# Fitting a helical minibinder to a bacterial dehydratase

The binder covered a surface on 3-hydroxyacyl-[acyl-carrier-protein] dehydratase from Bacillota where loops rich in proline and aromatic residues met a largely nonpolar helix and an exposed strand edge. All structures and binding outcomes described here were computed, and none has been measured.

Target sequence: MRPILNADQIRNILPHKWPFLFLDKVIQLEPGKSGIGIKNVTVSEPFFEGHFPNESIMPGVLIIEALAQMTAVVYVTGELAKIDTLGACSPKIDPSSYVGYLVSVRNMKFLKPVVPGDQLELHVQIGRSLGLISQVEITAYVDKKKVATGSIQVSKRVEEI

Starting binder, 83 residues: SERELRELIAEMERLQQKLNRMLRSGNPSREEVQEAFREYQRLAGAFNRIEIRYGDRLSEELVDEAATELIRLSFSLTPLMRQ

Predicted starting complex, target first:
């Protein structure tokens, strides 16, 4: 049975708090390699407040943010798996310390509007790495149709080591 | 238009500088953090309006730049909002 992460487990991995945490659950995960997350878009989202009095459309940049959060889950779980594989002592309690930095967003296309009632499927695949930088292919779907696609580059967090 | 998008990117950069100062100080007030978050939300909404209004007529490079800046703003806000 494939691992599934609920919202509480995701909250333990990511530093994001409401209203900034966009992931509701993870339905597929290959640590360090790929994953599929879910975001249910609702009318109560704070980013709809004051945006487009006559039409509620999720900002495309926030779709990218959700994909970046899914990327962080894939990355962090991959790093935690390396620690467990090495047979080290119990891992640190705060897995968010392994969150990387966003370097760039590239080739983003926003193909269809995303509205309240939509369920976003957030697909990420970590690809080629060059040193501390990894390229990640990102795609979002609603009803099996692409609504956004592109890539991001992320780097390993280099703080006080 | 591309002028509007460039002006928006400049606003994003100014907010990033403000966030960098808040992170360096290490003790921003809750009100300062909330105001910065509201500014971020306004910028994200303004970017979305530009994308909807102008769509495919926008330079792909400018769109990528704006998206990168907005996501960097969210990364800067995250540690400030955990406190």
């Amino acid at each position: 049975m494939r691992p599934i992460l609920n919202a509480d487990q995701i909250r333990n991995i990511l530093p994001h708090k409401w209203p900034f945490l966009f992931l509701d659950k993870v339905i597929q995960l290959e640590p360090g390699k790929s994953g599929i997350g879910i975001k249910n878009v609702t009318v109560s989202e704070p980013f709809f407040e004051g945006h487009f009095p006559n039409e509620s459309i999720m900002p495309g940049v926030l779709i990218i943010e959700a994909l970046a959060q899914m990327t962080a889950v894939v990355y962090v779980t991959g790093e935690l798996a390396k620690i467990d594989t090495l047979g080290a002592c119990s891992p640190k309690i705060d897995p968010s310390s392994y969150v990387g930095y966003l370097v760039s967003v590239r080739n983003m296309k926003f193909l269809k509007p995303v509205v309240p009632g939509d369920q976003l499927e957030l697909h990420v695949q970590i690809g080629r790495s060059l040193g501390l930088i990894s390229q990640v292919e990102i795609t979002a779907y609603v009803d099996k149709k692409k609504v956004a696609t592109g890539s991001i580059q992320v780097s390993k967090r280099v703080e006080e080591i | 238009s591309e002028r509007e998008l460039r002006e928006l990117i400049a606003e994003m950069e100014r907010l990033q500088q403000k966030l960098n100062r808040m992170l360096r100080s290490g003790n921003p007030s809750r009100e300062e953090v909330q105001e910065a978050f509201r500014e971020y939300q306004r910028l994200a909404g303004a970017f979305n309006r530009i994308e909807i209004r102008y769509g495919d007529r926008l330079s792909e490079e400018l769109v990528d730049e704006a998206a990168t800046e907005l996501i960097r703003l969210s990364f800067s806000l995250t540690p400030l909002m955990r406190q």

The binder approached this surface with its second and third helices. Each round made substitutions in the incumbent, the best design up to that point.

## Round 1: D64E/R72H

Both original residues, in helix 3, hydrogen-bonded to target backbone: D64 at N107 and M108, and R72 at V103. The variant was predicted to bind more weakly than the incumbent and was set aside.

No reliable pose emerged. Glutamate's extra carbon may have overshot the backbone that aspartate reached, although R72H could also have contributed.

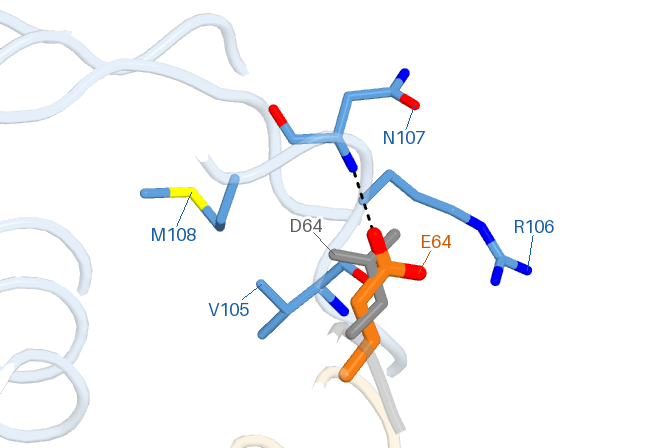
D64E near target V105, R106, N107 and M108, with the old side chain gray, the new one orange and the target's residues blue. Here and below, any dashes link polar atoms that lie close in one sampled model; only those that persist from model to model count as bonds in the text.

## Round 2: V63I/F75K

In helix 3, V63 had no steady contact, while F75 lay against target Y101 and L102. The model expected binding to fall, so the incumbent stayed.

The binder could not be placed with confidence. Putting a charge against nonpolar side chains was a plausible cost, but lysine was not tested alone.

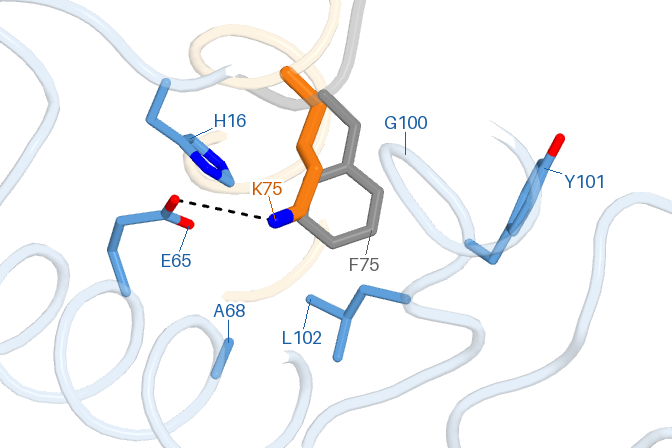
F75K with nearby target residues, including Y101 and L102.

## Round 3: S74R/F75M

Binder S74 touched target F20 and hydrogen-bonded to E65, next to F75 on its Y101 and L102 patch. With S74R/F75M, the binder appeared in the prediction to bind about as tightly, and neither substitution was kept.

R74 formed a salt bridge with target E65, and M75 preserved the nonpolar packing. Losses elsewhere, including binder Y40 against target F20, may have offset the new charge pair.

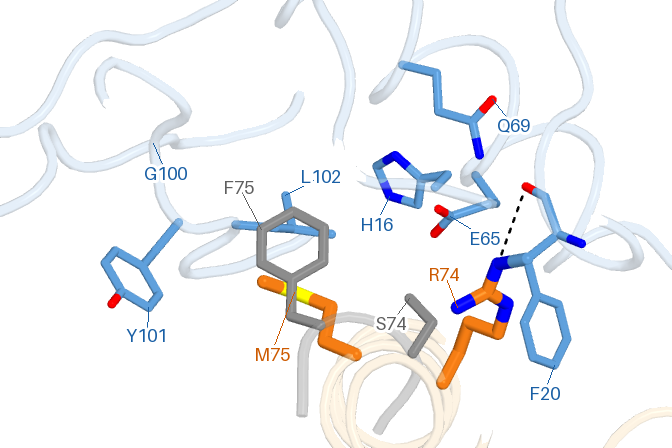
S74R/F75M among target residues including F20, E65, Y101 and L102.

## Round 4: G45H/N48D

In helix 2, G45 only grazed target H51, while N48 rested on P59 and hydrogen-bonded to the backbone of I57 and G60. Stronger binding was predicted, and this variant became the incumbent.

H45 packed against target H51 and P59 and bonded to the backbone of target F47. D48 kept the G60 bond and gained one to H51. Histidine apparently filled vacant space while aspartate secured the loop, though their contributions could not be separated.

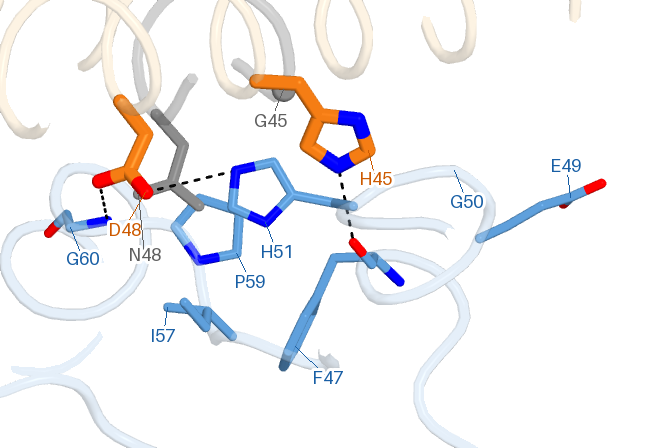
G45H/N48D beside target F47, H51, I57, P59 and G60.

## Round 5: Y40W/R72M

Y40, in helix 2, lay against target F20 and L62, and R72 bonded to the V103 backbone. The model expected binding to hold, and the incumbent was retained.

W40 kept the same partners, whereas M72 merely brushed target L102 and V103. Binder D48 also lost its hold on H51. The result suggested that arginine's backbone bond was dispensable, unless the larger ring compensated.

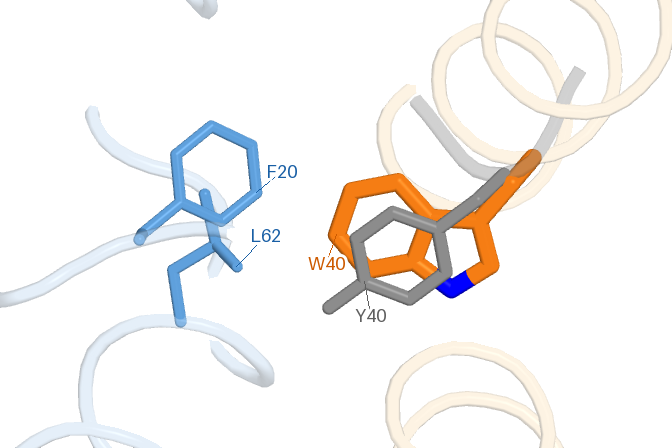
Y40W against target F20 and L62.

## Round 6: F37D/F47Y/D48E

Along binder helix 2, F37 covered target P19 and F20, F47 lightly touched V61 and F110, and D48 bonded to H51 and G60. The modelled binder appeared to bind far less tightly and was discarded.

There was no trustworthy pose to inspect. A carboxylate facing nonpolar rings and an overlong acid at 48 were both plausible causes.

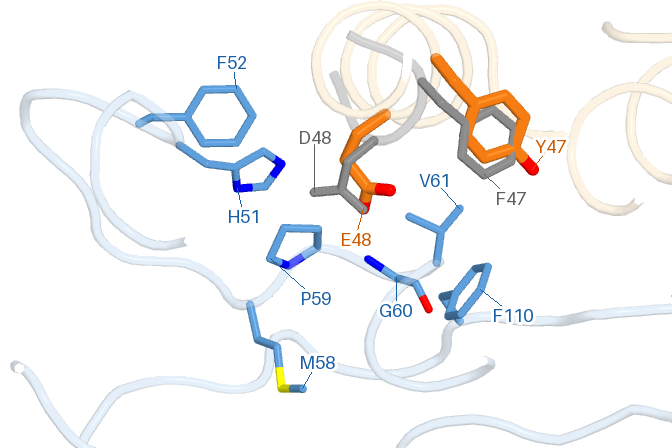
F47Y/D48E near target H51, P59, G60, V61 and F110.

## Round 7: T68V/L77H

In helix 3, T68 touched target S104 and hydrogen-bonded to the V105 backbone, while L77 packed against F20. This variant was predicted to show much weaker binding and was dropped.

Its placement was uncertain. Valine resembles threonine in shape but lacks the hydroxyl, so it probably left the strand edge unsatisfied. A polar histidine beside target F20 may have added to the loss.

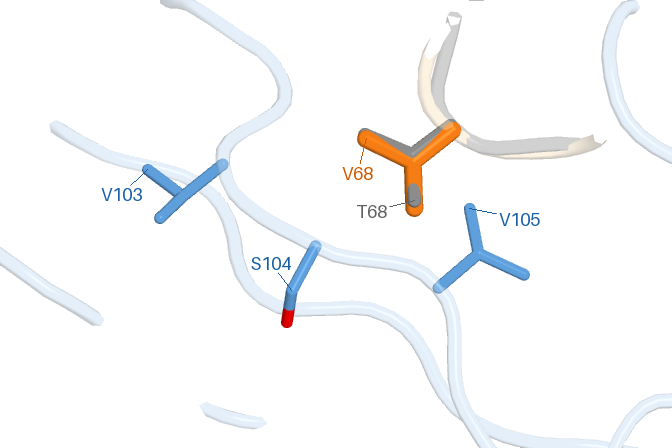
T68V alongside target V103, S104 and V105.

## Round 8: D48K/E60L/L70E

Binder D48 held target H51 and G60, E60 skimmed N107, and L70 sat on V61. The model expected binding to fall sharply, leaving the incumbent in place.

No dependable pose resulted. Reversing the charge at 48 and pressing an acid against valine could each have disrupted the interface.

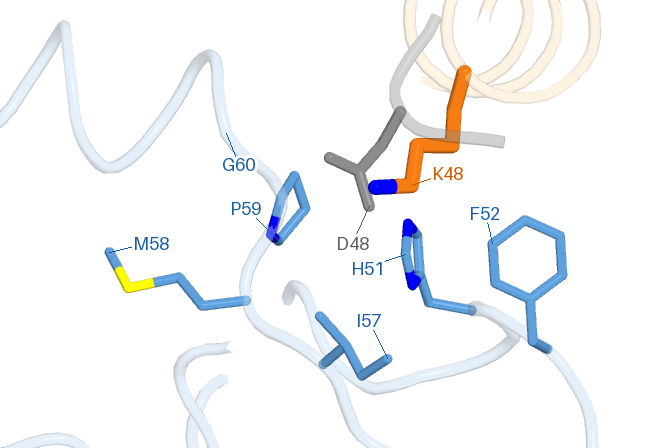
D48K beside target H51, F52, P59 and G60.

## Round 9: E60L/F75N

In the incumbent, E60 had only a glancing contact with target N107, and F75 packed against L102. With E60L/F75N, the binder appeared in the model to bind less tightly, and the pair was rejected.

L60 made only faint contacts with target N107 and M108, and N75 scarcely reached L102. A short polar amide probably covered that leucine poorly, though removing the acid at 60 may also have mattered.

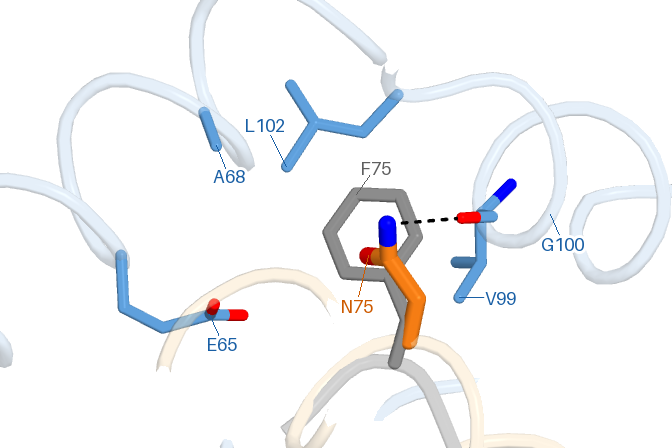
F75N near target E65, A68 and L102.

## Round 10: E51T/T68I

E51, in helix 2, leaned on target F110, and T68 bonded to the V105 backbone. Predicted binding was weaker than the incumbent's, so neither substitution survived.

T51 still touched F110. I68 packed against target L102, S104 and V105 without the hydrogen bond, and binder D48 lost its bond to H51. Together with round 7, this suggested that nonpolar packing could not replace the hydroxyl at 68.

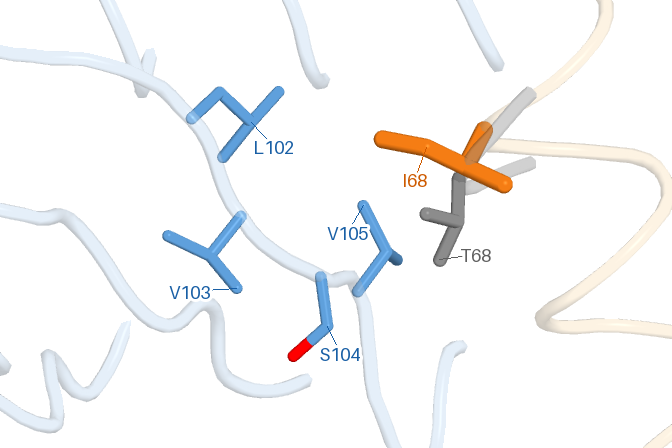
T68I along target L102, V103, S104 and V105.

## Round 11: T78V/M81Q

Near the end of helix 3, T78 contacted target P15 and H16, and M81 lay on P19 and F20. The model expected binding to rise, and both substitutions were carried forward.

V78 added target F20 to its contacts, while Q81 packed against K17 and hydrogen-bonded to its backbone. Unlike T68, T78 had shown no hydrogen bond to the target, which may explain why valine suited this site. Either substitution could have driven the gain.

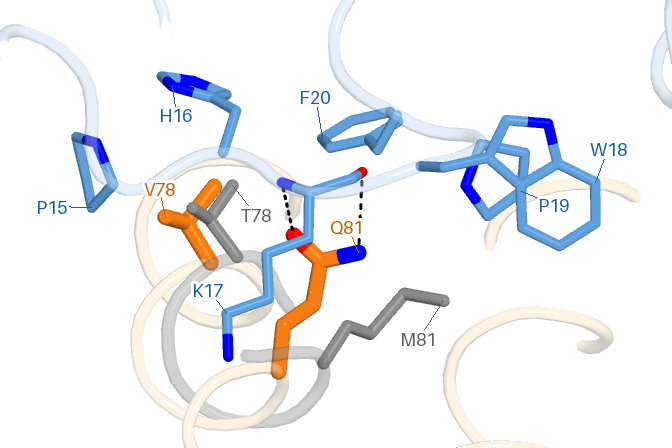
T78V/M81Q at the target loop running from P15 to F20.

## Round 12: I71L/L77I

I71, in helix 3, nestled among target V61, I64, E65, L102 and V105; L77 now had no steady contact. The variant appeared computationally to bind less tightly and was not kept.

L71 reached target A68 but left V61 and I64, I77 stayed clear of the target, and binder Q81 lost its backbone bond. Isoleucine's branching near the backbone may have disturbed the helix at 77, but the contacts did not settle the cause.

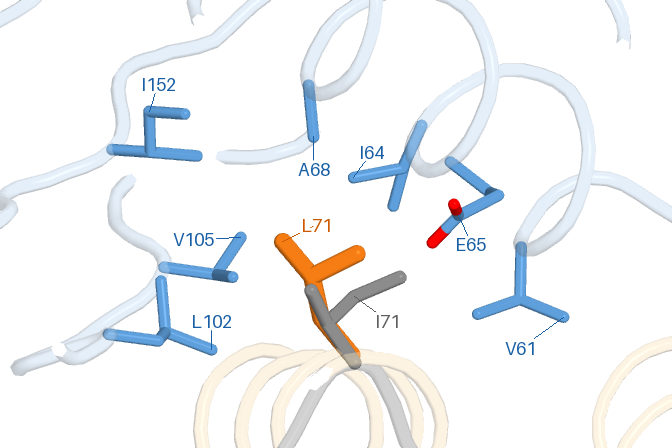
I71L surrounded by target V61, I64, E65, A68, L102 and V105.

## Round 13: A44V/I71L

A44, in helix 2, just reached target V61, while I71 occupied its mostly nonpolar pocket. Stronger binding was predicted, making this variant the incumbent.

V44 packed against target P59, V61 and L62, and L71 contacted A68 while retaining I64. Because I71L also appeared in the weaker variant of round 12, valine filling a gap was the likelier source of improvement.

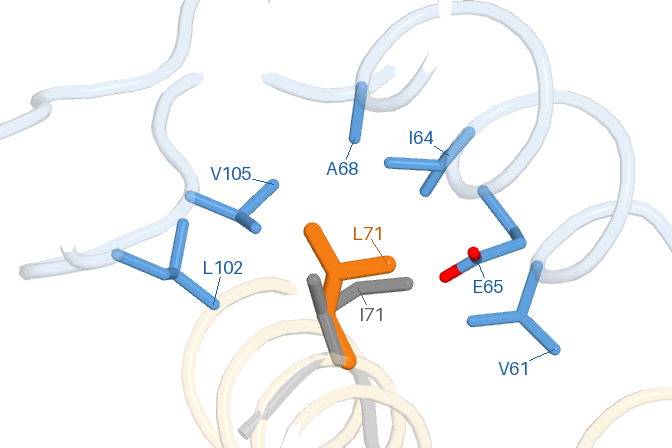
I71L with target V61, I64, E65, A68, L102 and V105.

## Round 14: A67G/R72Q/F75M

In helix 3, A67 touched target V105, R72 bonded to the V103 backbone, and F75 rested on Y101. The model expected binding to rise, and all three substitutions were adopted.

M75 packed against target L102, while G67 grazed V61 and M108, and Q72 brushed L102 and V103. These lighter contacts did not explain the gain, although they again suggested that R72 was dispensable.

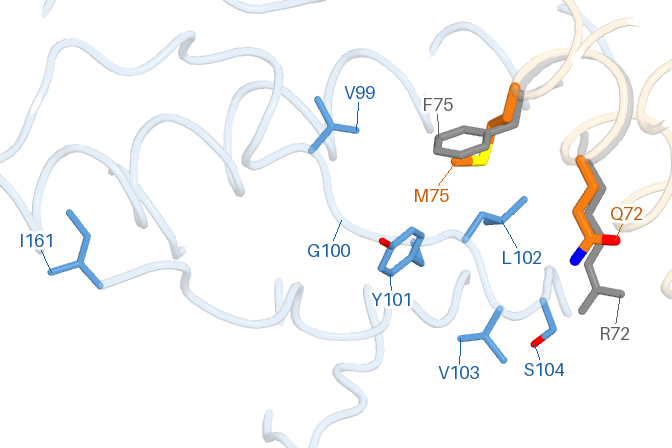
R72Q/F75M near target Y101, L102, V103 and S104.

## Round 15: F47I/D48Q

Binder F47 packed against target V61, and D48 bonded to H51 and G60. With F47I/D48Q, the modelled binder appeared to bind far less tightly, so the incumbent stood.

I47 hardly reached V61, and Q48 traded aspartate's hydrogen bonds for one to the target I57 backbone. Binder V44 also lost V61. Reduced nonpolar cover and a loosened loop probably both contributed.

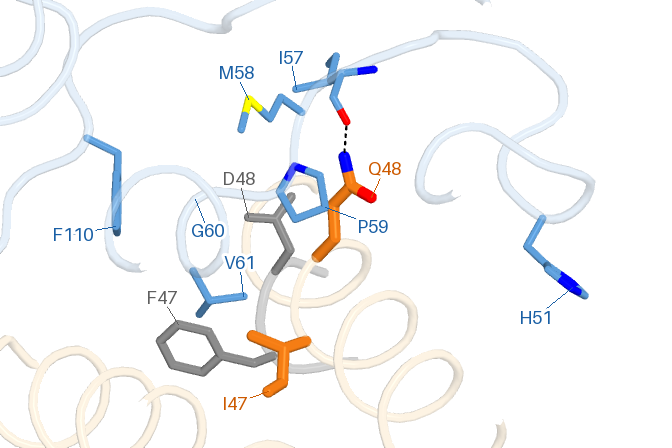
F47I/D48Q near target H51, I57, P59, G60 and V61.

## The best design and the target's preferences

The round 14 design was best overall, with a confidently modelled interface and far stronger predicted binding than the start. It carried A44V/G45H/N48D/A67G/I71L/R72Q/F75M/T78V/M81Q.

Final binder: SERELRELIAEMERLQQKLNRMLRSGNPSREEVQEAFREYQRLVHAFDRIEIRYGDRLSEELVDEAGTELLQLSMSLVPLQRQ

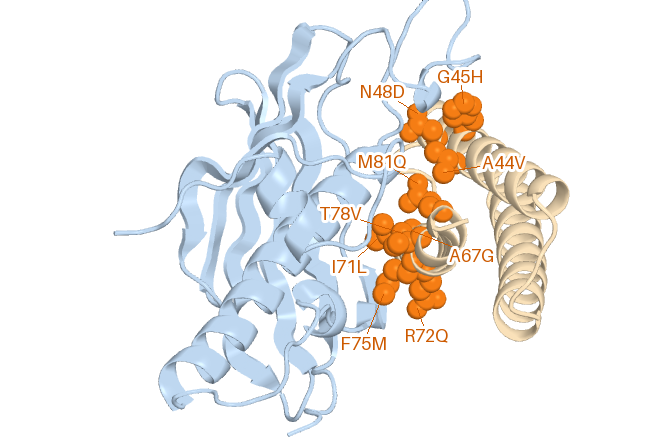
The whole final complex, with the target pale blue, the binder pale orange and the side chains that differ from the start as orange spheres.

The predictions favored short polar side chains at the target's backbone: binder D64 at N107 and M108, T68 at V105, and D48 at G60 and the neighbouring H51 side chain. H45 and Q81 added bonds to other stretches of backbone.

Between these anchors, they favored nonpolar cover: binder V44, F47 and L70 over target V61, L71 against I64, L102 and V105, methionine or phenylalanine at 75 near L102, and an aromatic residue at 40 with V78 against F20. Position 72 tolerated more variety.

The predictions argued against longer side chains at 48 or 64, losing the hydroxyl at 68, and charged or short polar residues at 37, 70 or 75. Since substitutions were always tested together, each of these preferences remained an inference.